# Exploring an antibody's interface with a four-helix bundle

The starting design is an antibody Fv that sits across several helices of its target and a loop joining two of them. The target is a four-helix bundle protein from unclassified Elusimicrobiota, possibly one domain of a longer chain.

Target sequence: METIKELHIFRESENISDSIWKDVLNWDLFCRDTIGKELVNSIDSVNASIAESHSHRSRHGRMHYLYTARGLLFKTLVLVEKASRRELSLVPEVRSAVERLLPHINEYIAQAERAPD

Starting design: VH: EVQLQESGPSLVKPSQTLSLTCSVTGDSITNGIWSWIRKFPGNKLEYMGYISSNGRTYYHPSLKSRISITRDTSKNQHYLQLSSVTTEDTATYYCANNSGSYWGEGTLVTVSA VL: DIVLTQSPATLSVTPGDSVSLSCRASQSVGDRLHWYQQKSHESPRLLIKYASTLASGIPSRFSGSGSGTDFTLSINSVETEDFGMYFCQQQYELPYTFGGGTKLEIK

In silico complex, binder last:
């Protein structure tokens, strides 16, 4: 079993979270307290749910948290899109990174679904 | 009411460094992402790179060894430096915000011996 | 890099005609395709953002449609101030790229 810090989707989500944090800090208070808070919480929860899945030994437990992470990633995509259309400053690489994480999570989910319980 | 204005020399010799200033009024440069774009003779537009609200930069891969984008938040200015220029760098240079809703007037820079 | 191919290269029309300009991307850009107008001796002016959203201050005779790889800018009843260059730009992935432009000129 690889350690959590060796897991690529964990590292990807962590890097995205760090980038979003740095950008959101520059937003005005209203934006930070509304969409900024939701965006930070959402991506942090993706990262945390991946970590929780890694701690479970049963397929059922692992899959629960991986599906949760994917759902939160979709929420993150929506919030990143809203930020872009509202002209809130997120570096362009953030959206691309979130979009790339989706197929990587899907691939990991497919592997986990096939694994012995 | 955001306004951008490019300034700098209009003539640069080959092998020298092209240096331009973008002055921003009506908003703080810490509130956005600011880009440099150039338009070559023949109407070809090229996105050169950006500087973010927190000073992070992106550079077009073809320019990465020669380009630097910096800022001075106290003057509300950002700067483009392009080293080792050739005649192929002759273009009109624009600064703009990332969404493209505000553009400077553009400045023609000619690289000629 | 994502290549944007605009057609036609030149479009000659009489004021009052309705026209459509095409932009095709080498791969999907979703709806992250923007349109600019650039008249002689002026800076680019944002017309349409996100394929179909009219930018602030732009007349309603301009409209955009499309998603993925095929995009259209439409001008209903061209006016004399509309002549000039039109560029599409993708902001789906870095480096952002522009099309080669379509020149709209008086017939």
């Amino acid at each position: 079993m690889e350690t959590i810090k060796e897991l690529h989707i964990f590292r990807e989500s962590e890097n995205i979270s760090d980038s979003i944090w740095k950008d959101v800090l520059n937003w005005d208070l209203f934006c930070r307290d509304t969409i900024g808070k939701e965006l930070v919480n959402s991506i942090d929860s993706v990262n945390a749910s991946i970590a929780e899945s890694h701690s479970h030994r049963s397929r059922h437990g692992r899959m629960h948290y991986l599906y949760t992470a994917r759902g939160l990633l979709f929420k993150t995509l929506v919030l990143v899109e809203k930020a872009s259309r509202r002209e809130l400053s997120l570096v362009p690489e953030v959206r691309s990174a979130v979009e790339r994480l989706l197929p990587h999570i899907n691939e990991y989910i497919a592997q986990a679904e096939r694994a012995p319980d | 009411e955001v306004q951008l204005q490019e300034s700098g020399p209009s003539l640069v010799k080959p092998s020298q460094t092209l240096s331009l200033t973008c002055s921003v009024t009506g908003d703080s440069i810490t509130n956005g992402i600011w880009s440099w774009i150039r338009k070559f003779p023949g109407n070809k537009l090229e996105y050169m790179g950006y500087i973010s609200s927190n000073g992070r930069t992106y550079y077009h891969p073809s320019l990465k060894s020669r380009i630097s984008i910096t800022r001075d938040t106290s003057k509300n200015q950002h700067y483009l430096q392009l080293s080792s220029v050739t005649t192929e760098d002759t273009a009109t240079y624009y600064c703009a915000n990332n969404s493209g809703s505000y553009w400077g007037e553009g400045t023609l820079v000619t690289v000629s011996a | 890099d994502i290549v944007l191919t605009q057609s036609p290269a030149t479009l000659s029309v009489t004021p009052g005609d309705s026209v459509s300009l095409s932009c095709r991307a080498s791969q999907s850009v979703g709806d992250r395709l923007h349109w600019y107008q650039q008249k002689s001796h002026e800076s680019p002016r944002l017309l349409i953002k996100y394929a179909s959203t009219l930018a602030s201050g732009i007349p309603s005779r301009f409209s955009g449609s499309g998603s993925g790889t095929d995009f259209t800018l439409s001008i209903n009843s061209v006016e004399t101030e509309d002549f000039g260059m039109y560029f599409c730009q993708q902001q789906y992935e870095l480096p952002y790229t522009f099309g080669g432009g379509t020149k709209l000129e008086i017939k």

Every structure here, and every gain, loss or tie, is computed rather than measured. Numbering runs sequentially along each chain, and antibody residues are labelled VH or VL.

In the middle of the interface, VH Ile33 rests on target Ser89 and Leu90. VH Tyr50 covers target Val91, Pro92 and Glu93, with VL Leu94 and VL Tyr96 also meeting the proline. To one side, VH Ser53, Asn54 and Arg56 hydrogen-bond to the target helix that carries Ser19 through Asn26. To the other, VL loops face the target's charged Glu81, Arg85, Arg95 and Glu99.

Each mutant is built from and compared with the reference, the best design so far.

## VH Asn54→Leu

Predicted affinity decreases sharply with VH Asn54→Leu. This CDR-H2 asparagine hydrogen-bonds to target Asp23 and the backbone of target Lys22. Leucine's side chain can do neither and may be a poor match for such a polar patch. The mutant has no reliable pose.

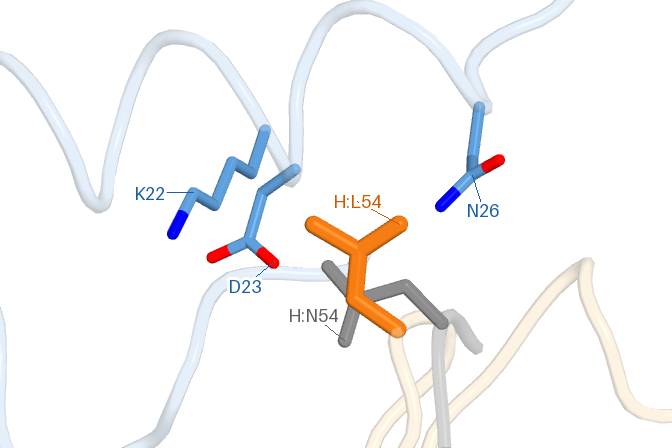
VH Asn54→Leu beside target Lys22, Asp23 and Asn26, with the old side chain gray, the new one orange and target residues blue. These views use one predicted model apiece and draw its polar contacts as dashes; the discussion ignores those that don't recur across predictions.

## VH Tyr58→Glu + VH Ser99→Asp + VL Tyr50→Leu + VL Tyr92→Leu

Together these replacements rank far lower, and the complex becomes uncertain. They remove VL rings lying against target Arg85 and Arg95, and introduce VH acids near target Glu93 and Glu87. Lost packing and charge repulsion are both plausible, but their effects cannot be separated.

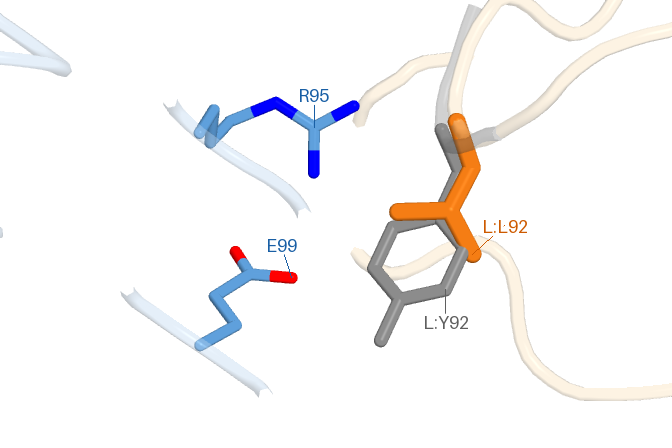
VL Tyr92→Leu overlaid on the reference pose, with target Arg95 and Glu99.

## VH Ser99→Gln

VH Ser99→Gln leaves predicted affinity about unchanged and is not carried forward. In CDR-H3, glutamine keeps serine's packing against target Glu87 but drops its hydrogen bond. The bond from VL Tyr92 to target Glu99 also disappears, suggesting that neither is essential.

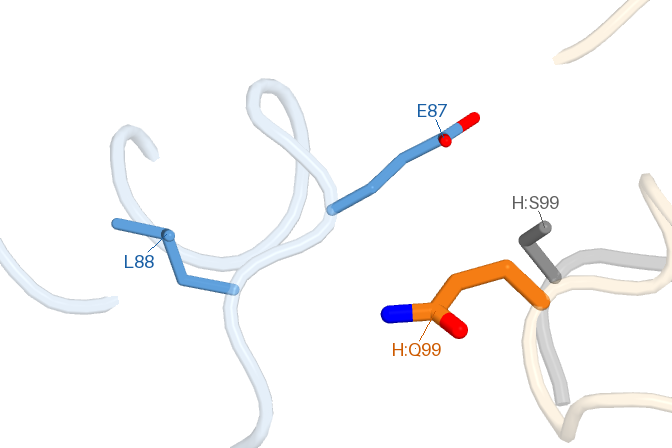
VH Ser99→Gln beside target Glu87 and Leu88.

## VH Tyr50→Arg + VH Ser53→Leu + VH Asn54→Tyr + VL Tyr96→Val

The predicted effect of this set is strongly negative. Both tyrosines touching target Pro92 are gone, as are the small side chains bonding to target Lys22, Asp23 and Asn26. With two patches altered and no dependable pose, no single replacement can be blamed.

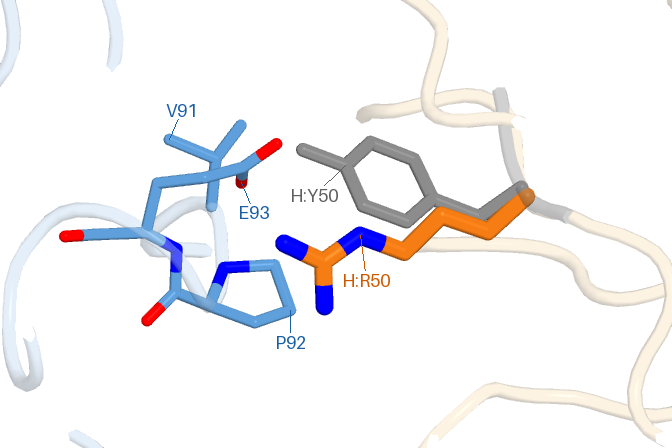
VH Tyr50→Arg overlaid on the reference pose, with target Val91, Pro92 and Glu93.

## VL Tyr50→Gln

VL Tyr50→Gln ranks far lower. The CDR-L2 tyrosine lies against target Arg85, and without it the antibody has no clear placement. An aromatic ring offers arginine a broad, flat partner, which flexible glutamine probably cannot match.

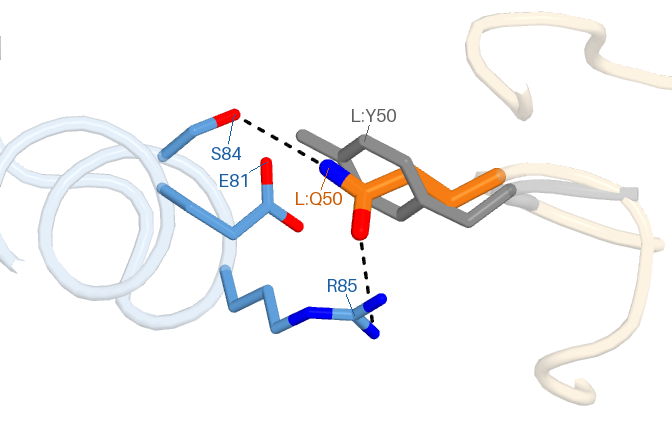
VL Tyr50→Gln beside target Glu81, Ser84 and Arg85.

## VH Asn54→Tyr + VL Arg32→Gln

Predicted affinity decreases with this pair. VH Tyr54 trades hydrogen bonds for packing against target Lys22, Asp23 and Val91, while nearby VH Arg56 loses its hold on target Ser19 and Val91. In CDR-L1, VL Gln32 gives up arginine's salt bridge to target Glu81 and only grazes target Arg95. The new packing apparently fails to repay these losses.

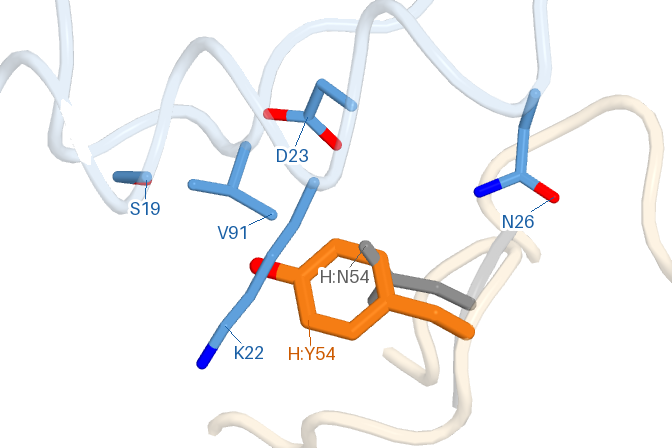
VH Asn54→Tyr among target Ser19, Lys22, Asp23, Asn26 and Val91.

## VH Tyr50→Leu + VH Ser99→Thr

This double mutant ranks far below the reference and lacks a trustworthy pose. Leucine cannot supply the hydrogen bond from VH Tyr50 to target Glu93, and threonine adds a branch beside target Glu87. Since VH position 99 tolerates glutamine, the lost tyrosine is the likelier cause, though it is not isolated here.

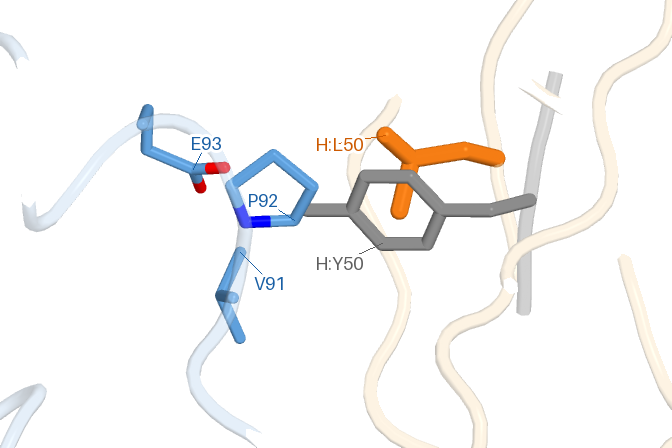
VH Tyr50→Leu beside target Val91, Pro92 and Glu93.

## VH Tyr58→Lys

VH Tyr58→Lys has a large negative predicted effect, leaving the binding mode unresolved. This CDR-H2 tyrosine only brushes target Glu93, and a lysine near that acid might seem attractive. The contacts do not explain the loss.

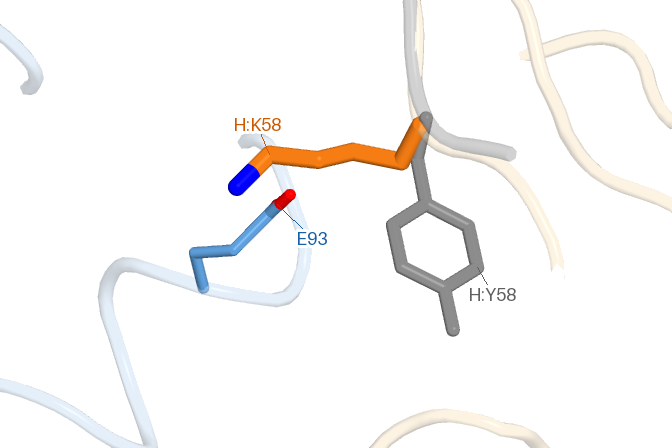
VH Tyr58→Lys overlaid on the reference pose, with target Glu93.

## VL Lys49→Ser

With VL Lys49→Ser, predicted affinity decreases steeply and no convincing pose emerges. This framework lysine makes only marginal contact with target Glu87. Its positive charge may still matter, since electrostatic attraction reaches beyond direct contact.

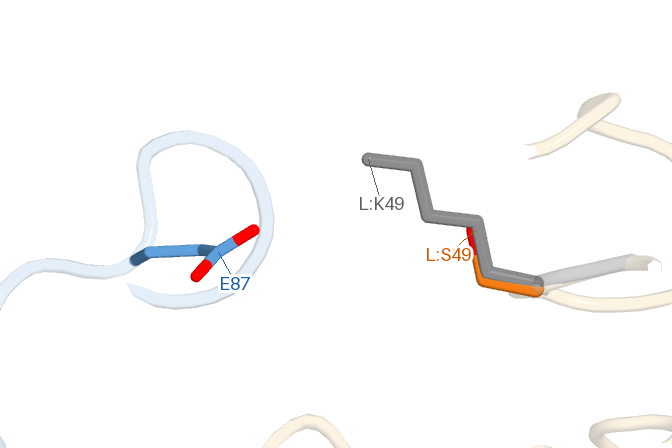
VL Lys49→Ser overlaid on the reference pose, with target Glu87.

## VH Tyr50→Ser + VH Ser99→Asp

The pair ranks far lower. Serine is too small to span target Val91, Pro92 and Glu93 as tyrosine does, and aspartate brings a like charge toward target Glu87. Either could hurt, but the modelled complex is too uncertain to tell.

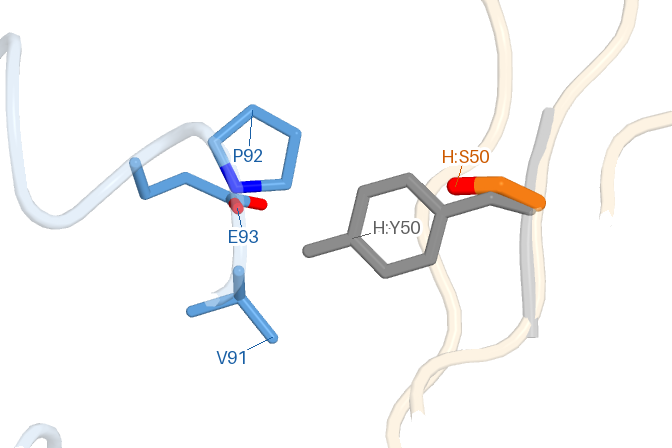
VH Tyr50→Ser overlaid on the reference pose, with target Val91, Pro92 and Glu93.

## VH Ile33→Arg + VL Arg32→Tyr

A large decrease in predicted affinity follows these replacements, with no settled pose. A long, charged side chain replaces the compact isoleucine on target Ser89 and Leu90, while tyrosine cannot keep the salt bridge from VL Arg32 to target Glu81. Both mismatches may contribute.

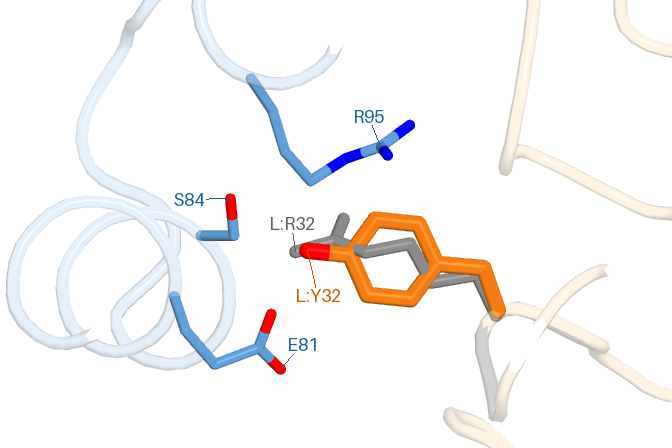
VL Arg32→Tyr overlaid on the reference pose, with target Glu81, Ser84 and Arg95.

## VH Tyr50→Lys

On its own, VH Tyr50→Lys ranks far lower and cannot be placed reliably. Lysine could in principle pair with target Glu93, but it has no ring to lay over target Val91 and Pro92. Opposite charge seems no substitute for shape at this CDR-H2 position.

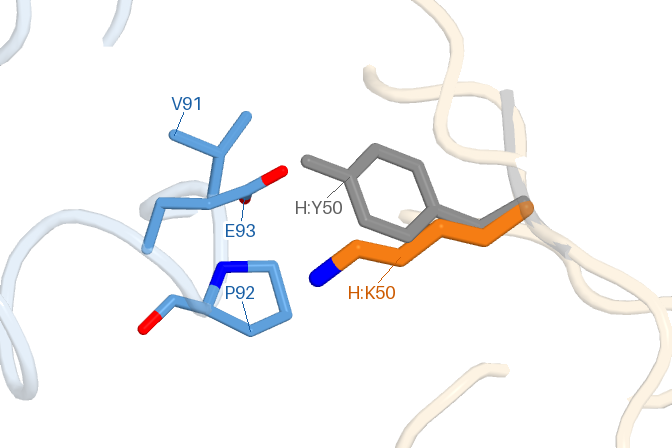
VH Tyr50→Lys overlaid on the reference pose, with target Val91, Pro92 and Glu93.

## VH Asn31→Arg

Predicted affinity increases with VH Asn31→Arg, and this mutant becomes the reference. The CDR-H1 asparagine hardly reaches target Asn26 and Ser89, whereas the longer arginine settles against target Asp28. Reach and complementary charge probably help, although no salt bridge is modelled.

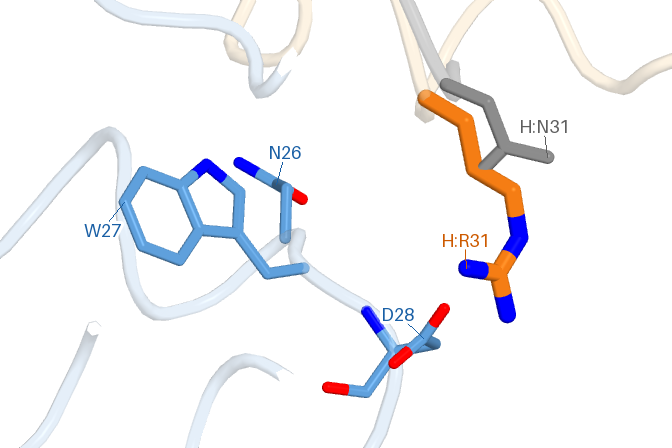
VH Asn31→Arg beside target Asn26, Trp27 and Asp28.

## VH Ile33→Val

The predicted effect of VH Ile33→Val is strongly negative. In the new reference, this CDR-H1 isoleucine nestles against target Ser89, Leu90 and Val91. Valine is just one carbon smaller, yet the pose becomes doubtful, suggesting that close fit matters beyond simple hydrophobicity.

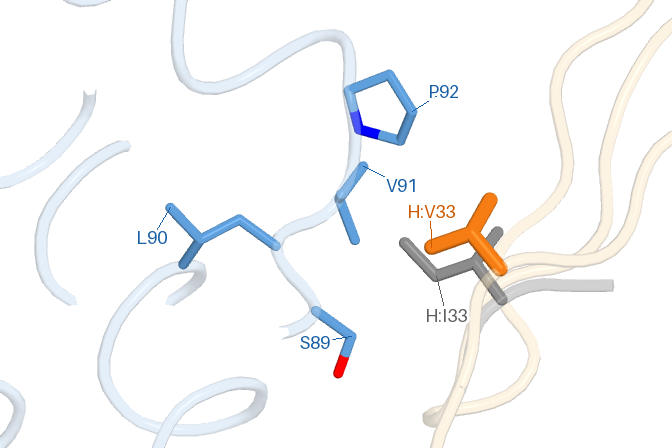
VH Ile33→Val beside target Ser89, Leu90, Val91 and Pro92.

## VH Ser52→Thr + VH Ser53→Glu + VH Tyr58→Pro + VL Tyr50→Asp

This mutant ranks far lower and yields no credible complex. It removes VL Tyr50, which lies against target Arg85 and now hydrogen-bonds to the backbone of target Ser84. That loss could suffice, given the earlier glutamine result. VH Glu53 may also repel target Asp23, and proline could distort CDR-H2.

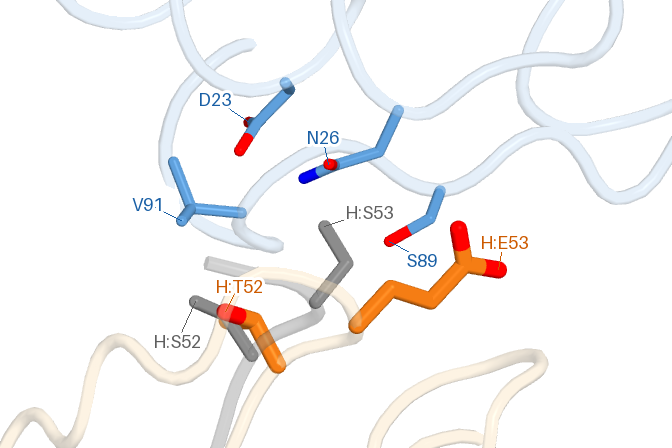
VH Ser53→Glu and VH Ser52→Thr near target Asp23, Asn26, Ser89 and Val91.

## VH Asn54→Ser + VH Ser101→Lys + VL Asp31→Glu + VL Glu93→Asp

The predicted effect is positive, and all four replacements join VH Arg31 in the reference. VL Asp93 forms a salt bridge with target Arg95, which the glutamate only skims. VL Glu31 keeps the bridge to target Arg85 while shedding a close like-charge contact with target Glu81.

VH Ser54 loses asparagine's hydrogen bonds, so those are dispensable in this setting, perhaps because serine, unlike leucine, remains small and polar. VH positions 99 and 101 both lose hydrogen bonds to target Glu87. Better VL charge pairing may outweigh these costs, but no replacement is tested alone.

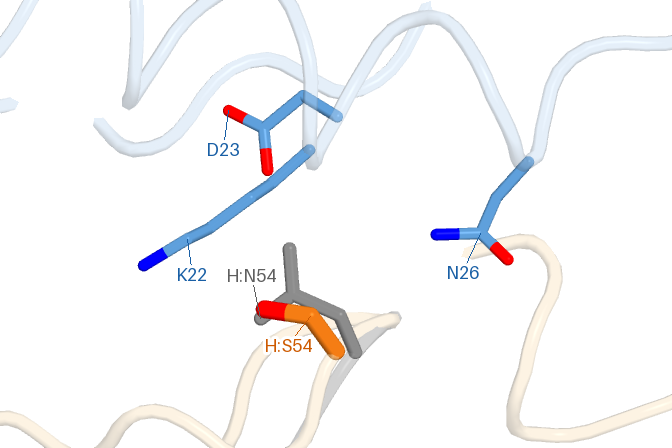
VH Asn54→Ser beside target Lys22, Asp23 and Asn26.

## VH Tyr50→Leu + VH Ser99→Ala

These replacements decrease predicted affinity. VH Ala99 still rests against target Glu87, but VH Leu50 retains only target Pro92, losing Val91 and Glu93. VL Leu94 also slips away from target Glu93. The contacts again point toward the missing tyrosine.

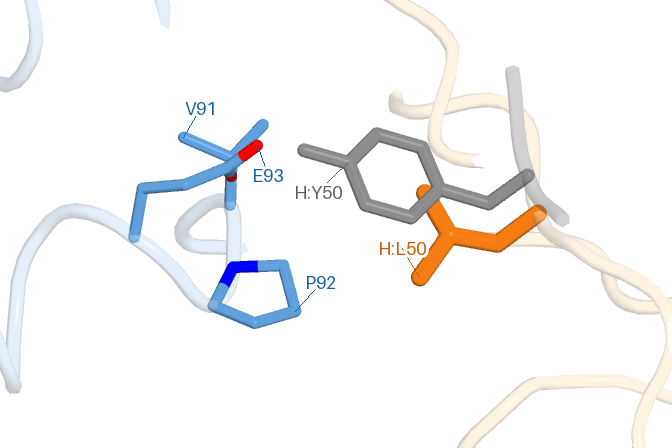
VH Tyr50→Leu with target Val91, Pro92 and Glu93.

## VH Ser53→Gly + VL Tyr96→Phe

This pair ranks higher and is carried forward. Glycine gives up serine's hydrogen bond and most of its contact with target Asn26, while phenylalanine in CDR-L3 keeps a ring against target Pro92. These contacts do not explain the gain. Extra backbone freedom or a less polar neighbor for the proline might contribute.

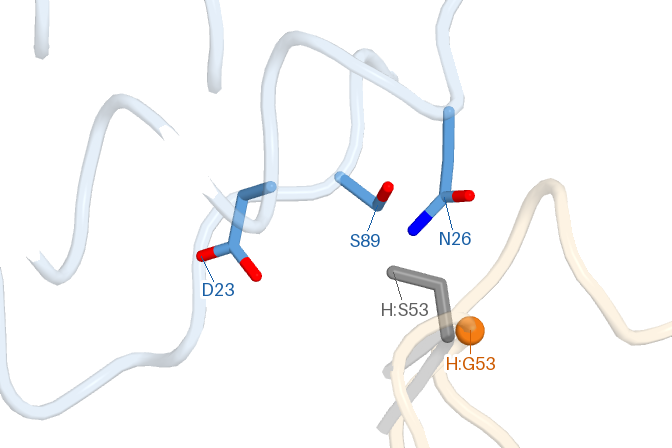
VH Ser53→Gly near target Asp23, Asn26 and Ser89.

## The final design and what the target wants

That last mutant is the best overall, ranking far higher than the start with a confidently predicted interface. It carries VH Asn31→Arg + VH Ser53→Gly + VH Asn54→Ser + VH Ser101→Lys + VL Asp31→Glu + VL Glu93→Asp + VL Tyr96→Phe.

Final design: VH: EVQLQESGPSLVKPSQTLSLTCSVTGDSITRGIWSWIRKFPGNKLEYMGYISGSGRTYYHPSLKSRISITRDTSKNQHYLQLSSVTTEDTATYYCANNSGKYWGEGTLVTVSA VL: DIVLTQSPATLSVTPGDSVSLSCRASQSVGERLHWYQQKSHESPRLLIKYASTLASGIPSRFSGSGSGTDFTLSINSVETEDFGMYFCQQQYDLPFTFGGGTKLEIK

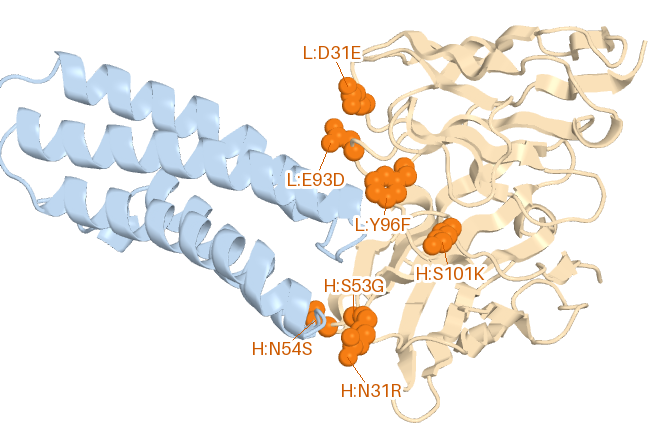
The whole final complex, with the target pale blue, the antibody pale orange and side chains that differ from the start as orange spheres.

The predictions favor a snug, largely nonpolar cover over target Ser89 through Glu93. That means isoleucine at VH 33, tyrosine at VH 50, and an aromatic ring at VL 96 alongside VL Leu94. Tyrosine is also preferred at VL 50, against target Ser84 and Arg85, and at VH 58 despite its slight contact.

Around this center, they favor complementary charges. VL Arg32 and VL Lys49 pair with target Glu81 and Glu87, VL Glu31 and VL Asp93 pair with target Arg85 and Arg95, and arginine is preferred at VH 31 near target Asp28. Small residues at VH 53 and 54 do well in the combinations tested, and VH 99 need not form a hydrogen bond.

The predictions argue against trading the interface rings for aliphatic, polar or charged side chains, trimming VH Ile33, putting leucine at VH 54, or removing VL Lys49.